# Designing a nanobody against a bacterial DUF4258 domain-containing protein

Target, a bacterial DUF4258 domain-containing protein: MYSAVLQRVRQKVRAGIYHLTQHAIEEMNHDDFFVEDLEHGIFSGKITERQKDLVTGEWKYVIIGNSTQKHKQIGVVLKEKHNVIIITVFWKVSK

Starting nanobody, numbered sequentially along the chain: QVQLVESGGGLVQAGGSLRLSCAASGFTDSNSFMAWFRRAPGKEREFVAYIDDYGGFTEYTDSVKGRFTISRDHAKNTVSLQMNSLRPEDTAVYYCAKVIYRRPDDEIYWGQGTRVTVSA

Computed backbone of the complex, before any changes:
């Protein structure tokens, strides 16, 4: 699937080699996301799809991971460059 | 109606500077990324720079790093590109774009373009 990409992303996130866009920070503040939720979603989740970034042509990856709230999953859209760039975060209501 | 209008293009000598502006209107979603692209004669449109909706995150294509600066004025709903140390290879039509990162698919809106010519 995308296991090599996910492993590199997790390594960079564990090492603090990632950047939240201001857009992502404001989404987290609005939705009461904490950095711990973001990181937990990355470490517990899977890459479910990739999409071309319409701006840069680079791949964006969507990770769907677990949350501490029953019936909620965390979605994270990110790019892997030198740093991991967190573009958006969202709650996914699912079972 | 949504609209992006670029301005500030023109003719400039190599080593000179220009400042492009893009005014956005009619958009209901103010939380989106803004970008500049360019298309040189005979080439495909290429990414130049983008900035997030709050101005805290920017990225540049390698060939313009250190020379170009993207900025935005959220109150005026405008984005600007300050281009310094211009080179003949920067000659292109420059396009403003608004990108809405949205599930399931992103949306992108384009301006009409403004021409920049850099003479040797």
């Amino acid at each position: 699937m995308y296991s090599a990409v996910l492993q590199r992303v997790r390594q960079k996130v564990r090492a603090g080699i990632y950047h939240l866009t201001q857009h992502a920070i404001e989404e987290m503040n609005h939705d009461d996301f904490f950095v711990e939720d973001l990181e937990h979603g990355i470490f517990s989740g899977k890459i479910t799809e990739r999409q071309k970034d319409l701006v840069t042509g680079e791949w964006k990856y969507v990770i769907i991971g677990n949350s501490t709230q029953k019936h909620k999953q965390i979605g994270v859209v990110l790019k892997e460059k030198h740093n991991v760039i967190i573009i958006t975060v969202f709650w996914k209501v699912s079972k | 109606q949504v609209q992006l209008v670029e301005s500030g293009g023109g003719l400039v000598q190599a080593g000179g500077s220009l400042r492009l502006s893009c005014a956005a209107s009619g958009f209901t979603d103010s939380n989106s990324f803004m970008a500049w692209f360019r298309r040189a004669p005979g080439k495909e449109r290429e990414f130049v720079a983008y900035i997030d909706d709050y101005g805290g995150f920017t990225e540049y294509t390698d060939s313009v790093k250190g020379r170009f600066t993207i900025s935005r004025d959220h109150a005026k709903n405008t984005v600007s590109l300050q281009m310094n140390s211009l080179r003949p290879e920067d000659t292109a039509v420059y396009y403003c774009a608004k990108v809405i990162y949205r599930r399931p698919d992103d949306e992108i809106y384009w301006g009409q373009g403004t021409r920049v010519t850099v003479s040797a």

Every structure and binding outcome here comes from computation rather than experiment.

## The charged contacts of CDR2 and CDR3

The first mutant has aspartate in place of the binder's Glu59, which forms salt bridges with target Lys79 and Lys81 while lying close to target Glu58. The modelled interaction gets weaker. No reliable pose emerges, but the shorter side chain may struggle to reach both lysines.

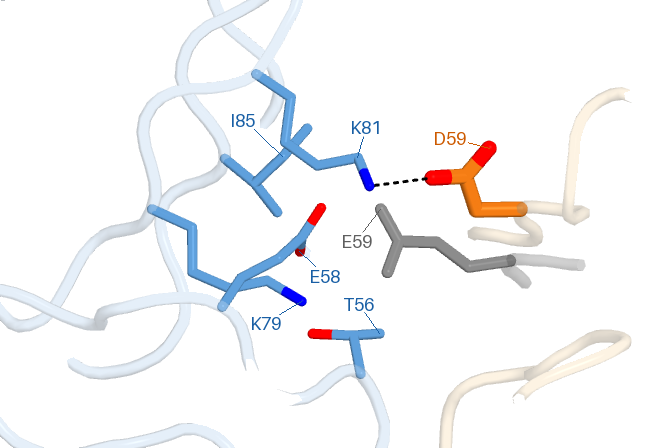
Aspartate in place of Glu59 near target Glu58, Lys79 and Lys81, with the old side chain gray, the new orange and the target blue. In every panel, a dashed line is a polar contact in that particular model; the description keeps to bonds found in a majority of the models.

Alanine replaces Asp52, tryptophan Arg103 and threonine Pro104. Asp52 hydrogen-bonds to the target backbone at Gln22 and His23, Arg103 pairs with target Glu49 and leans on Phe90, and Pro104's backbone bonds to target Gln51. The calculation disfavors the trio. Without a dependable structure, the cause stays open.

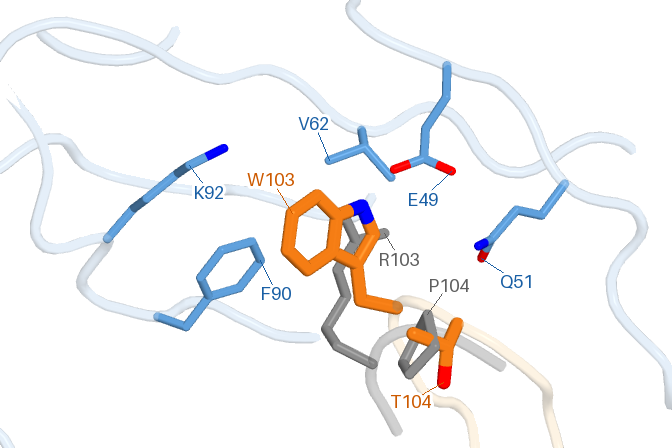
Tryptophan at 103 and threonine at 104, overlaid on the earlier pose near target Glu49, Gln51 and Phe90.

Glutamine in place of Arg103 and tryptophan in place of Pro104 alter the same CDR3 pair facing target Glu49, Gln51 and Phe90. This is predicted to be deleterious, so the starting design stays. The binder cannot be placed confidently; perhaps the loop has little room for an indole.

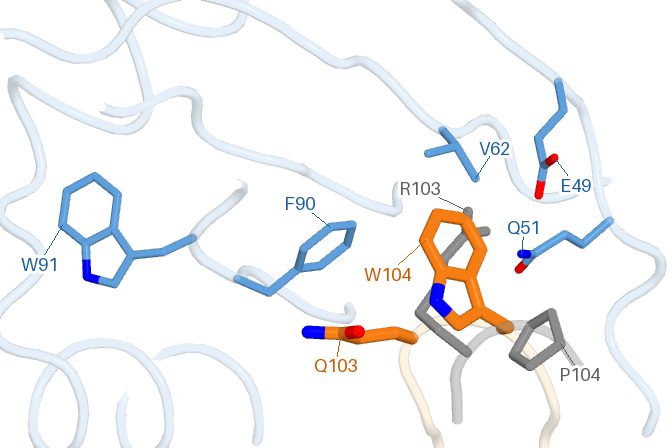
Glutamine at 103 and tryptophan at 104 beside target Glu49, Gln51 and Phe90.

Next, serine replaces Asn31, which grazes target His23; glycine replaces Arg103, the partner of target Glu49; and leucine replaces Ile108, which rests on target Leu54. The modelled interaction gets much stronger, making this the best design so far. Ser31 hydrogen-bonds to target His23 and contacts Glu26, Gly103's backbone bonds to target Gln51, and Leu108 stays on Leu54. The smaller side chains may let the loops settle better, outweighing the lost salt bridge.

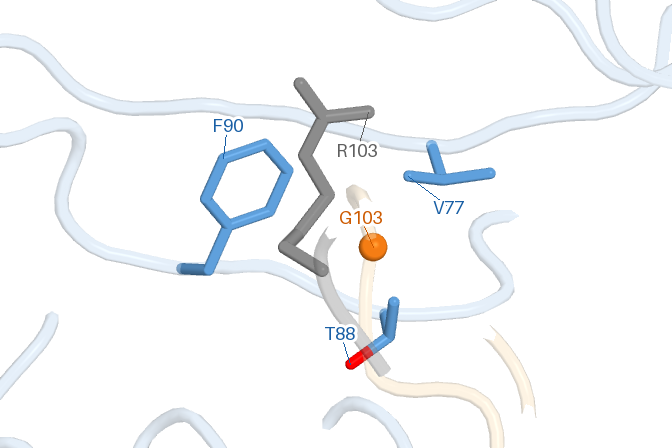
Glycine in place of Arg103 near target Val77, Thr88 and Phe90, with the old binder overlaid on the new pose.

Asparagine returns in place of Ser31 and arginine in place of Gly103, the residues now bonded to target His23 and Gln51. The calculation strongly disfavors this. Arg103 regains its salt bridge, but Asn31 makes no hydrogen bond and binder Tyr101 loses target His23 and Thr88. Since Leu108 remains, the earlier gain probably comes from Ser31, Gly103 or both.

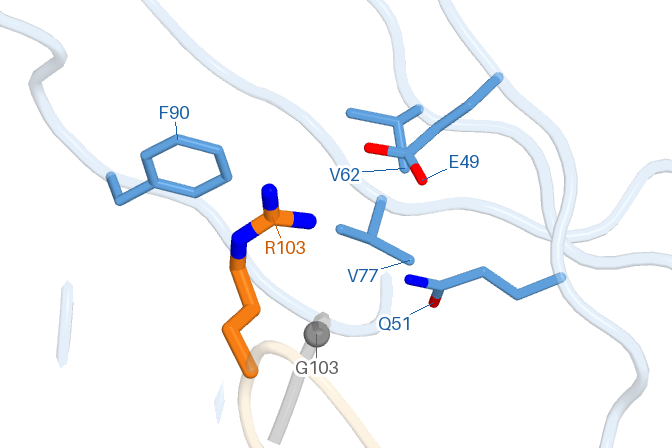
Arginine in place of Gly103 near target Glu49 and Phe90, with the old binder overlaid on the new pose.

## Around the target's His19, Thr21 and Gln22

Tyrosines replace Gly56, which brushes target His19, and Phe57, which covers target His19, Thr21 and Ile85. Glycine also replaces Arg102, in light contact with target Thr88 and Phe90. The combination is predicted to be highly deleterious and yields no trustworthy pose. A bulky residue at 56 might distort the CDR2 turn, though no mutation is isolated.

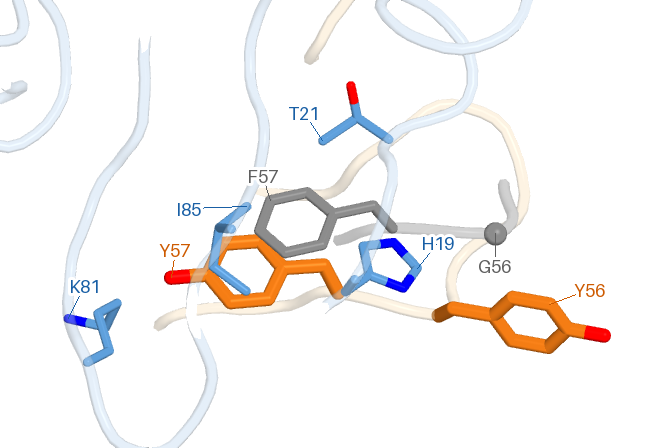
Tyrosines in place of Gly56 and Phe57 near target His19, Thr21 and Ile85.

Tyrosine again replaces Phe57 on that patch, now with threonine in place of Ser30, which just reaches target His30. The calculation favors the pair, and both are kept. Tyr57 preserves the ring's contacts, binder Glu59 now also lies against target Lys81, and Thr30 has no lasting partner. Tyr57 thus seems the likelier contributor, but the two are not tested separately.

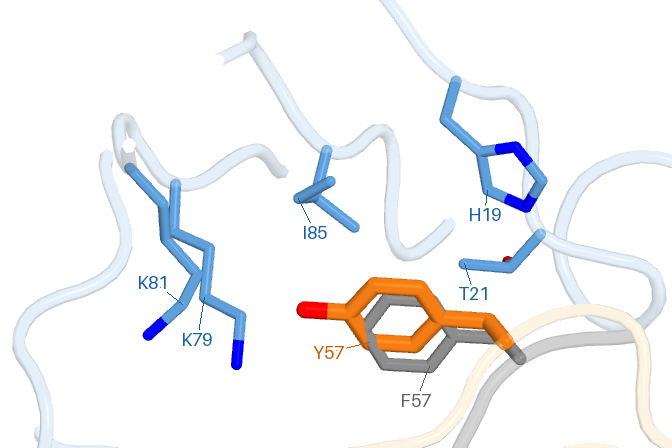
Tyrosine in place of Phe57 among target His19, Thr21, Lys79 and Ile85.

Serine takes the place of Tyr54, which lies on target Gln22, and alanine that of Pro104, which lies on target Phe90. The modelled interaction gets much weaker. Ser54 still meets Gln22, but Ala104 only skims target Gln51, and binder Ser31 and Tyr101 lose packing against target His23. Removing both rings may loosen the fit.

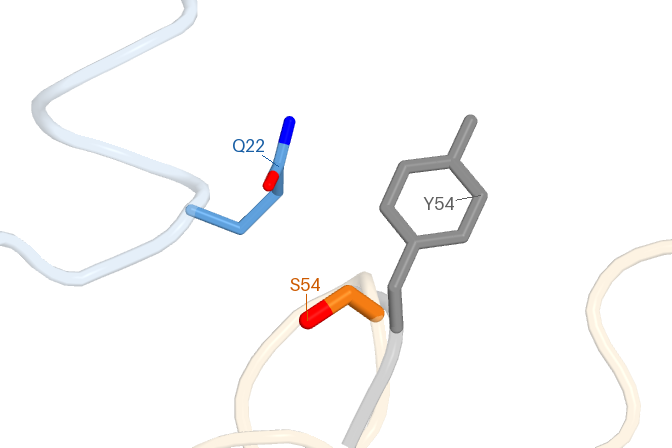
Serine in place of Tyr54 beside target Gln22.

## CDR3 against the target's strands

Glutamine replaces the binder's Asp53, next to target Gln22, and threonine replaces Tyr101, which hydrogen-bonds to the target's His23 and Asp53 and contacts its Ile87 and Thr88. This mutant is disfavored by the calculation. Gln53 holds its contact, whereas Thr101 keeps only His23 and Thr88. Threonine is probably too short to span the same surface.

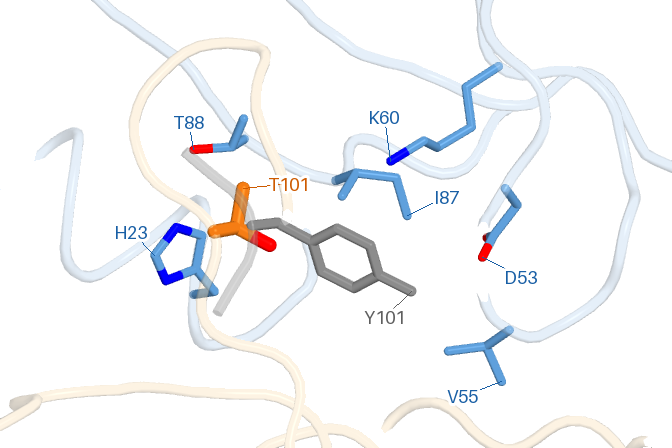
Threonine in place of Tyr101 among target His23, Asp53, Ile87 and Thr88.

Glutamine goes in place of Asp106, which forms a salt bridge with target Lys60. The mutation is predicted to be beneficial and joins the best design so far. Gln106 hydrogen-bonds to the target's Asp53, Lys60 and Leu54 backbone. An amide can donate as well as accept hydrogen bonds, which likely suits this mixed-charge site better than a carboxylate. Elsewhere, binder Gly56 gains a backbone bond to target His19, and binder Tyr57 takes over from Tyr50 in bonding to target Lys79.

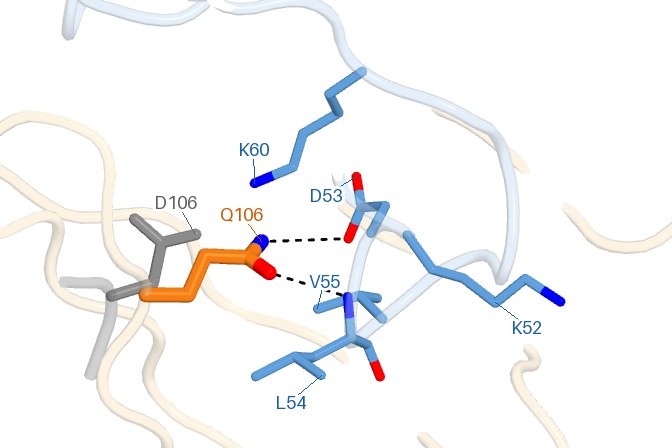
Glutamine in place of Asp106 beside target Asp53, Leu54 and Lys60.

With tryptophan in place of Gly103, which now only grazes target Thr88 and Phe90, the modelled interaction gets far weaker. The indole lies across target Val62, Val77 and Phe90, yet hydrogen bonds to target His19, Lys79 and Lys60 are lost elsewhere. Its bulk may shift the binder, or the loop may need glycine's flexibility.

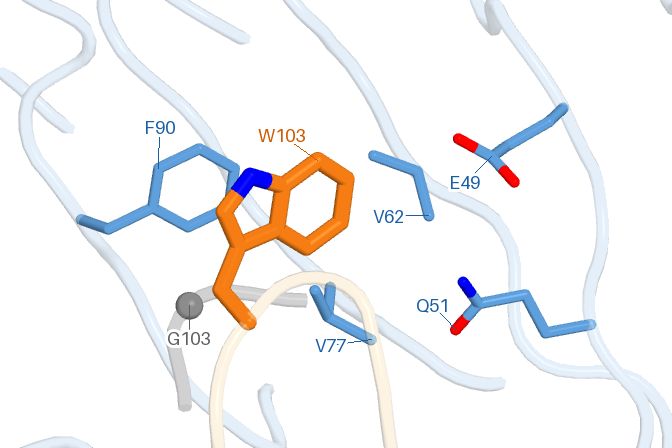
Tryptophan in place of Gly103 near target Val62, Val77 and Phe90.

## The target's helix and the neighboring loops

Histidine replaces Tyr54 against target Gln22. The change is predicted to be neutral, and tyrosine stays. His54 makes the same contact, suggesting that either flat ring serves here.

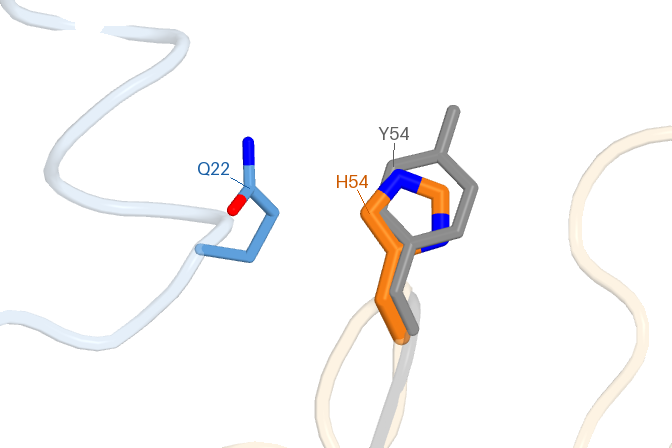
Histidine in place of Tyr54 beside target Gln22.

Threonine replaces Ser31, which bonds to target His23 and touches Glu26. The calculation shows no real preference, so serine is retained. Thr31 loses the hydrogen bond but contacts target His23, Glu26 and Glu27, plausibly an even trade.

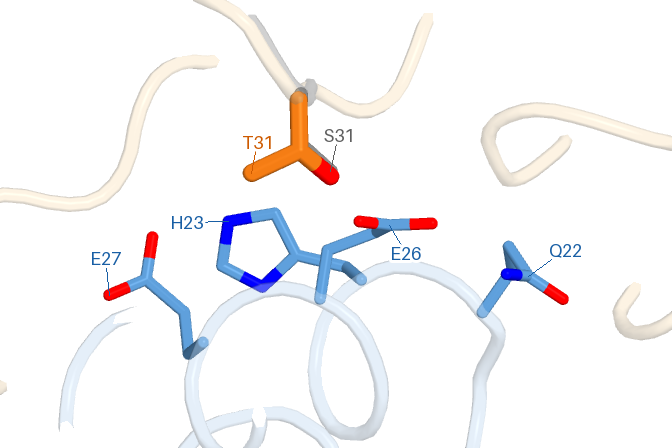
Threonine in place of Ser31 beside target His23, Glu26 and Glu27.

Serine replaces Thr30, which has no regular partner; glycine replaces binder Asp53, on target Gln22; and alanine replaces Pro104, which now bonds to target Gln51 and covers Val62 and Phe90. The modelled interaction weakens. Ala104 keeps those contacts and Ser30 stays free, but Gly53 scarcely reaches Gln22, and CDR2 loses hydrogen bonds to target His19 and Lys79. Greater loop flexibility may be the cost.

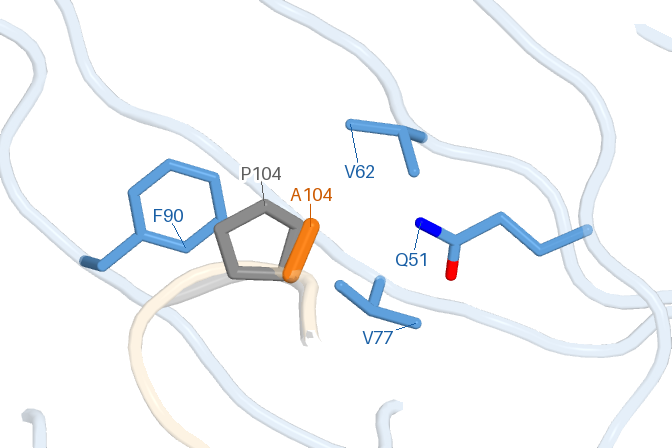
Alanine in place of Pro104 near target Gln51, Val62 and Phe90.

Asparagine in place of Asp52 and threonine in place of Tyr54 change two neighbors of target Gln22, the first bonded to its backbone. The pair is heavily disfavored by the calculation, and the pose is uncertain. A carboxylate suits the exposed backbone amides at the start of a helix, so losing that charge could matter.

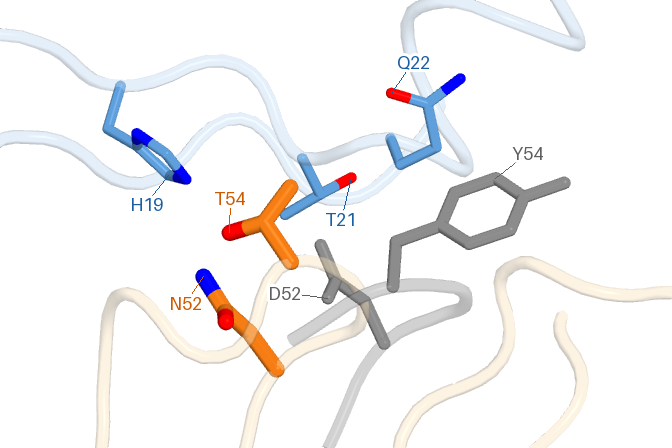
Asparagine at 52 and threonine at 54 near target His19, Thr21 and Gln22.

## The target's Leu54 to Thr56 loop and the wider interface

Leucine replaces Tyr50, which rests on target Val55 and Thr56; tyrosine replaces binder Asp53, beside target Gln22; and threonine replaces Pro104, over target Val62 and Phe90. The result is predicted to be strongly deleterious. Thr104 retains proline's contacts, while Leu50 and Tyr53 hardly reach their partners. Poorer CDR2 packing is one plausible cause.

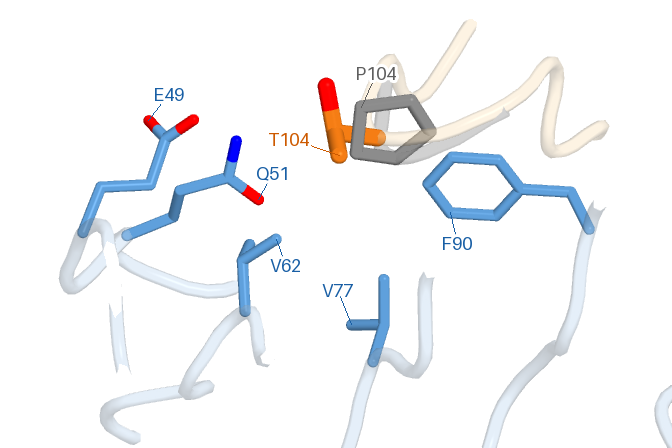
Threonine in place of Pro104 near target Gln51, Val62 and Phe90.

Methionine replaces Tyr50 on the same target loop, asparagine replaces Tyr57 at target Thr21, Ile85 and Lys79, and histidine replaces Gln106 at target Asp53, Leu54 and Lys60. The modelled interaction gets much weaker, with no reliable structure to inspect. Giving up two tyrosines and a well-bonded amide at once may remove too much.

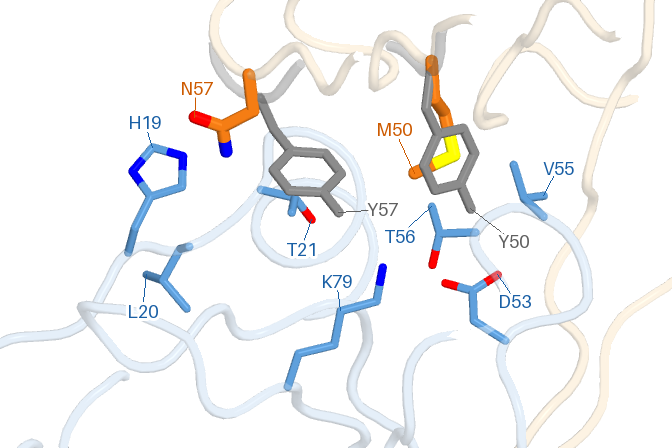
Asparagine at 57 and methionine at 50, overlaid on the earlier pose near target Thr21, Val55, Thr56 and Lys79.

Aspartate in place of Ser32, which brushes target His23, accompanies glycine in place of binder Asp53 and alanine in place of Pro104, residues facing target Gln22 and Phe90 respectively. The calculation strongly disfavors this mutant. Asp32 finds no stable partner, and the CDR2 bonds to target His19 and Lys79 vanish again. The drop exceeds that of the earlier Gly53 and Ala104 mutant, hinting at a cost of Asp32 that the contacts do not explain.

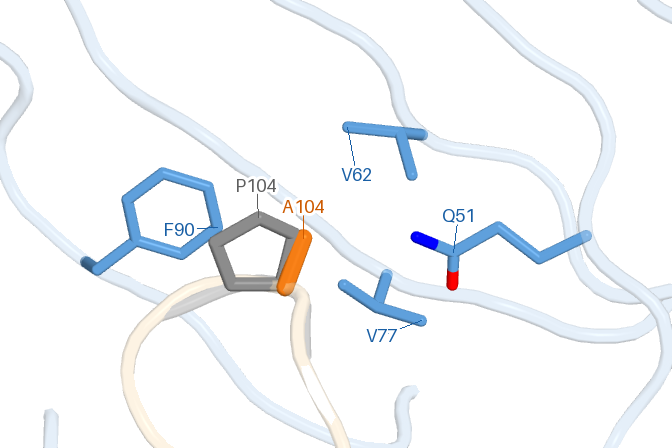
Alanine in place of Pro104 with target Gln51, Val62, Val77 and Phe90.

Proline replaces Leu108, which sits against target Leu54. The modelled interaction becomes far weaker. Pro108 still touches Leu54, so the contacts offer no explanation; proline's constrained backbone and missing amide hydrogen may disturb the base of CDR3.

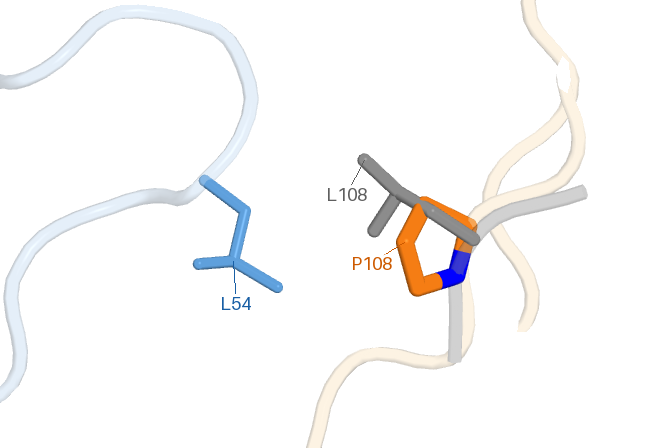
Proline in place of Leu108 beside target Leu54.

## The whole interface

The overall best design carries Thr30, Ser31, Tyr57, Gly103, Gln106 and Leu108. Its pose is confidently predicted, and its modelled interaction is much stronger than the starting design's.

Final sequence: QVQLVESGGGLVQAGGSLRLSCAASGFTDTSSFMAWFRRAPGKEREFVAYIDDYGGYTEYTDSVKGRFTISRDHAKNTVSLQMNSLRPEDTAVYYCAKVIYRGPDQELYWGQGTRVTVSA

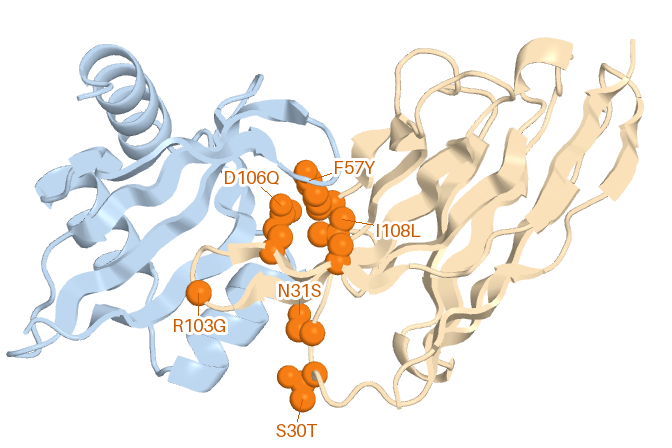
The final complex, with the target pale blue, the binder pale orange and side chains that differ from the start as orange spheres.

At the target's helix, the predictions favor a binder with a small hydroxyl residue at 31, aspartate at 52 and a flat ring at 54. They keep binder Phe37, Phe47, Tyr50 and Val99 around target Val55, and binder Phe33 and Tyr57 over target Thr21, with Glu59 long enough to reach target Lys79 and Lys81. In CDR3 they favor Tyr101 across the strands, glycine at 103, Pro104 over target Val62 and Phe90, a neutral amide at 106 between target Asp53 and Lys60, and a branched aliphatic residue at 108 against target Leu54.

Single mutations argue against shortening binder Glu59, or placing tryptophan at 103 or proline at 108. Replacing binder Tyr50, Asp52, Asp53, Tyr101 or Pro104 is also disfavored, though only in combinations, so their individual importance is less certain.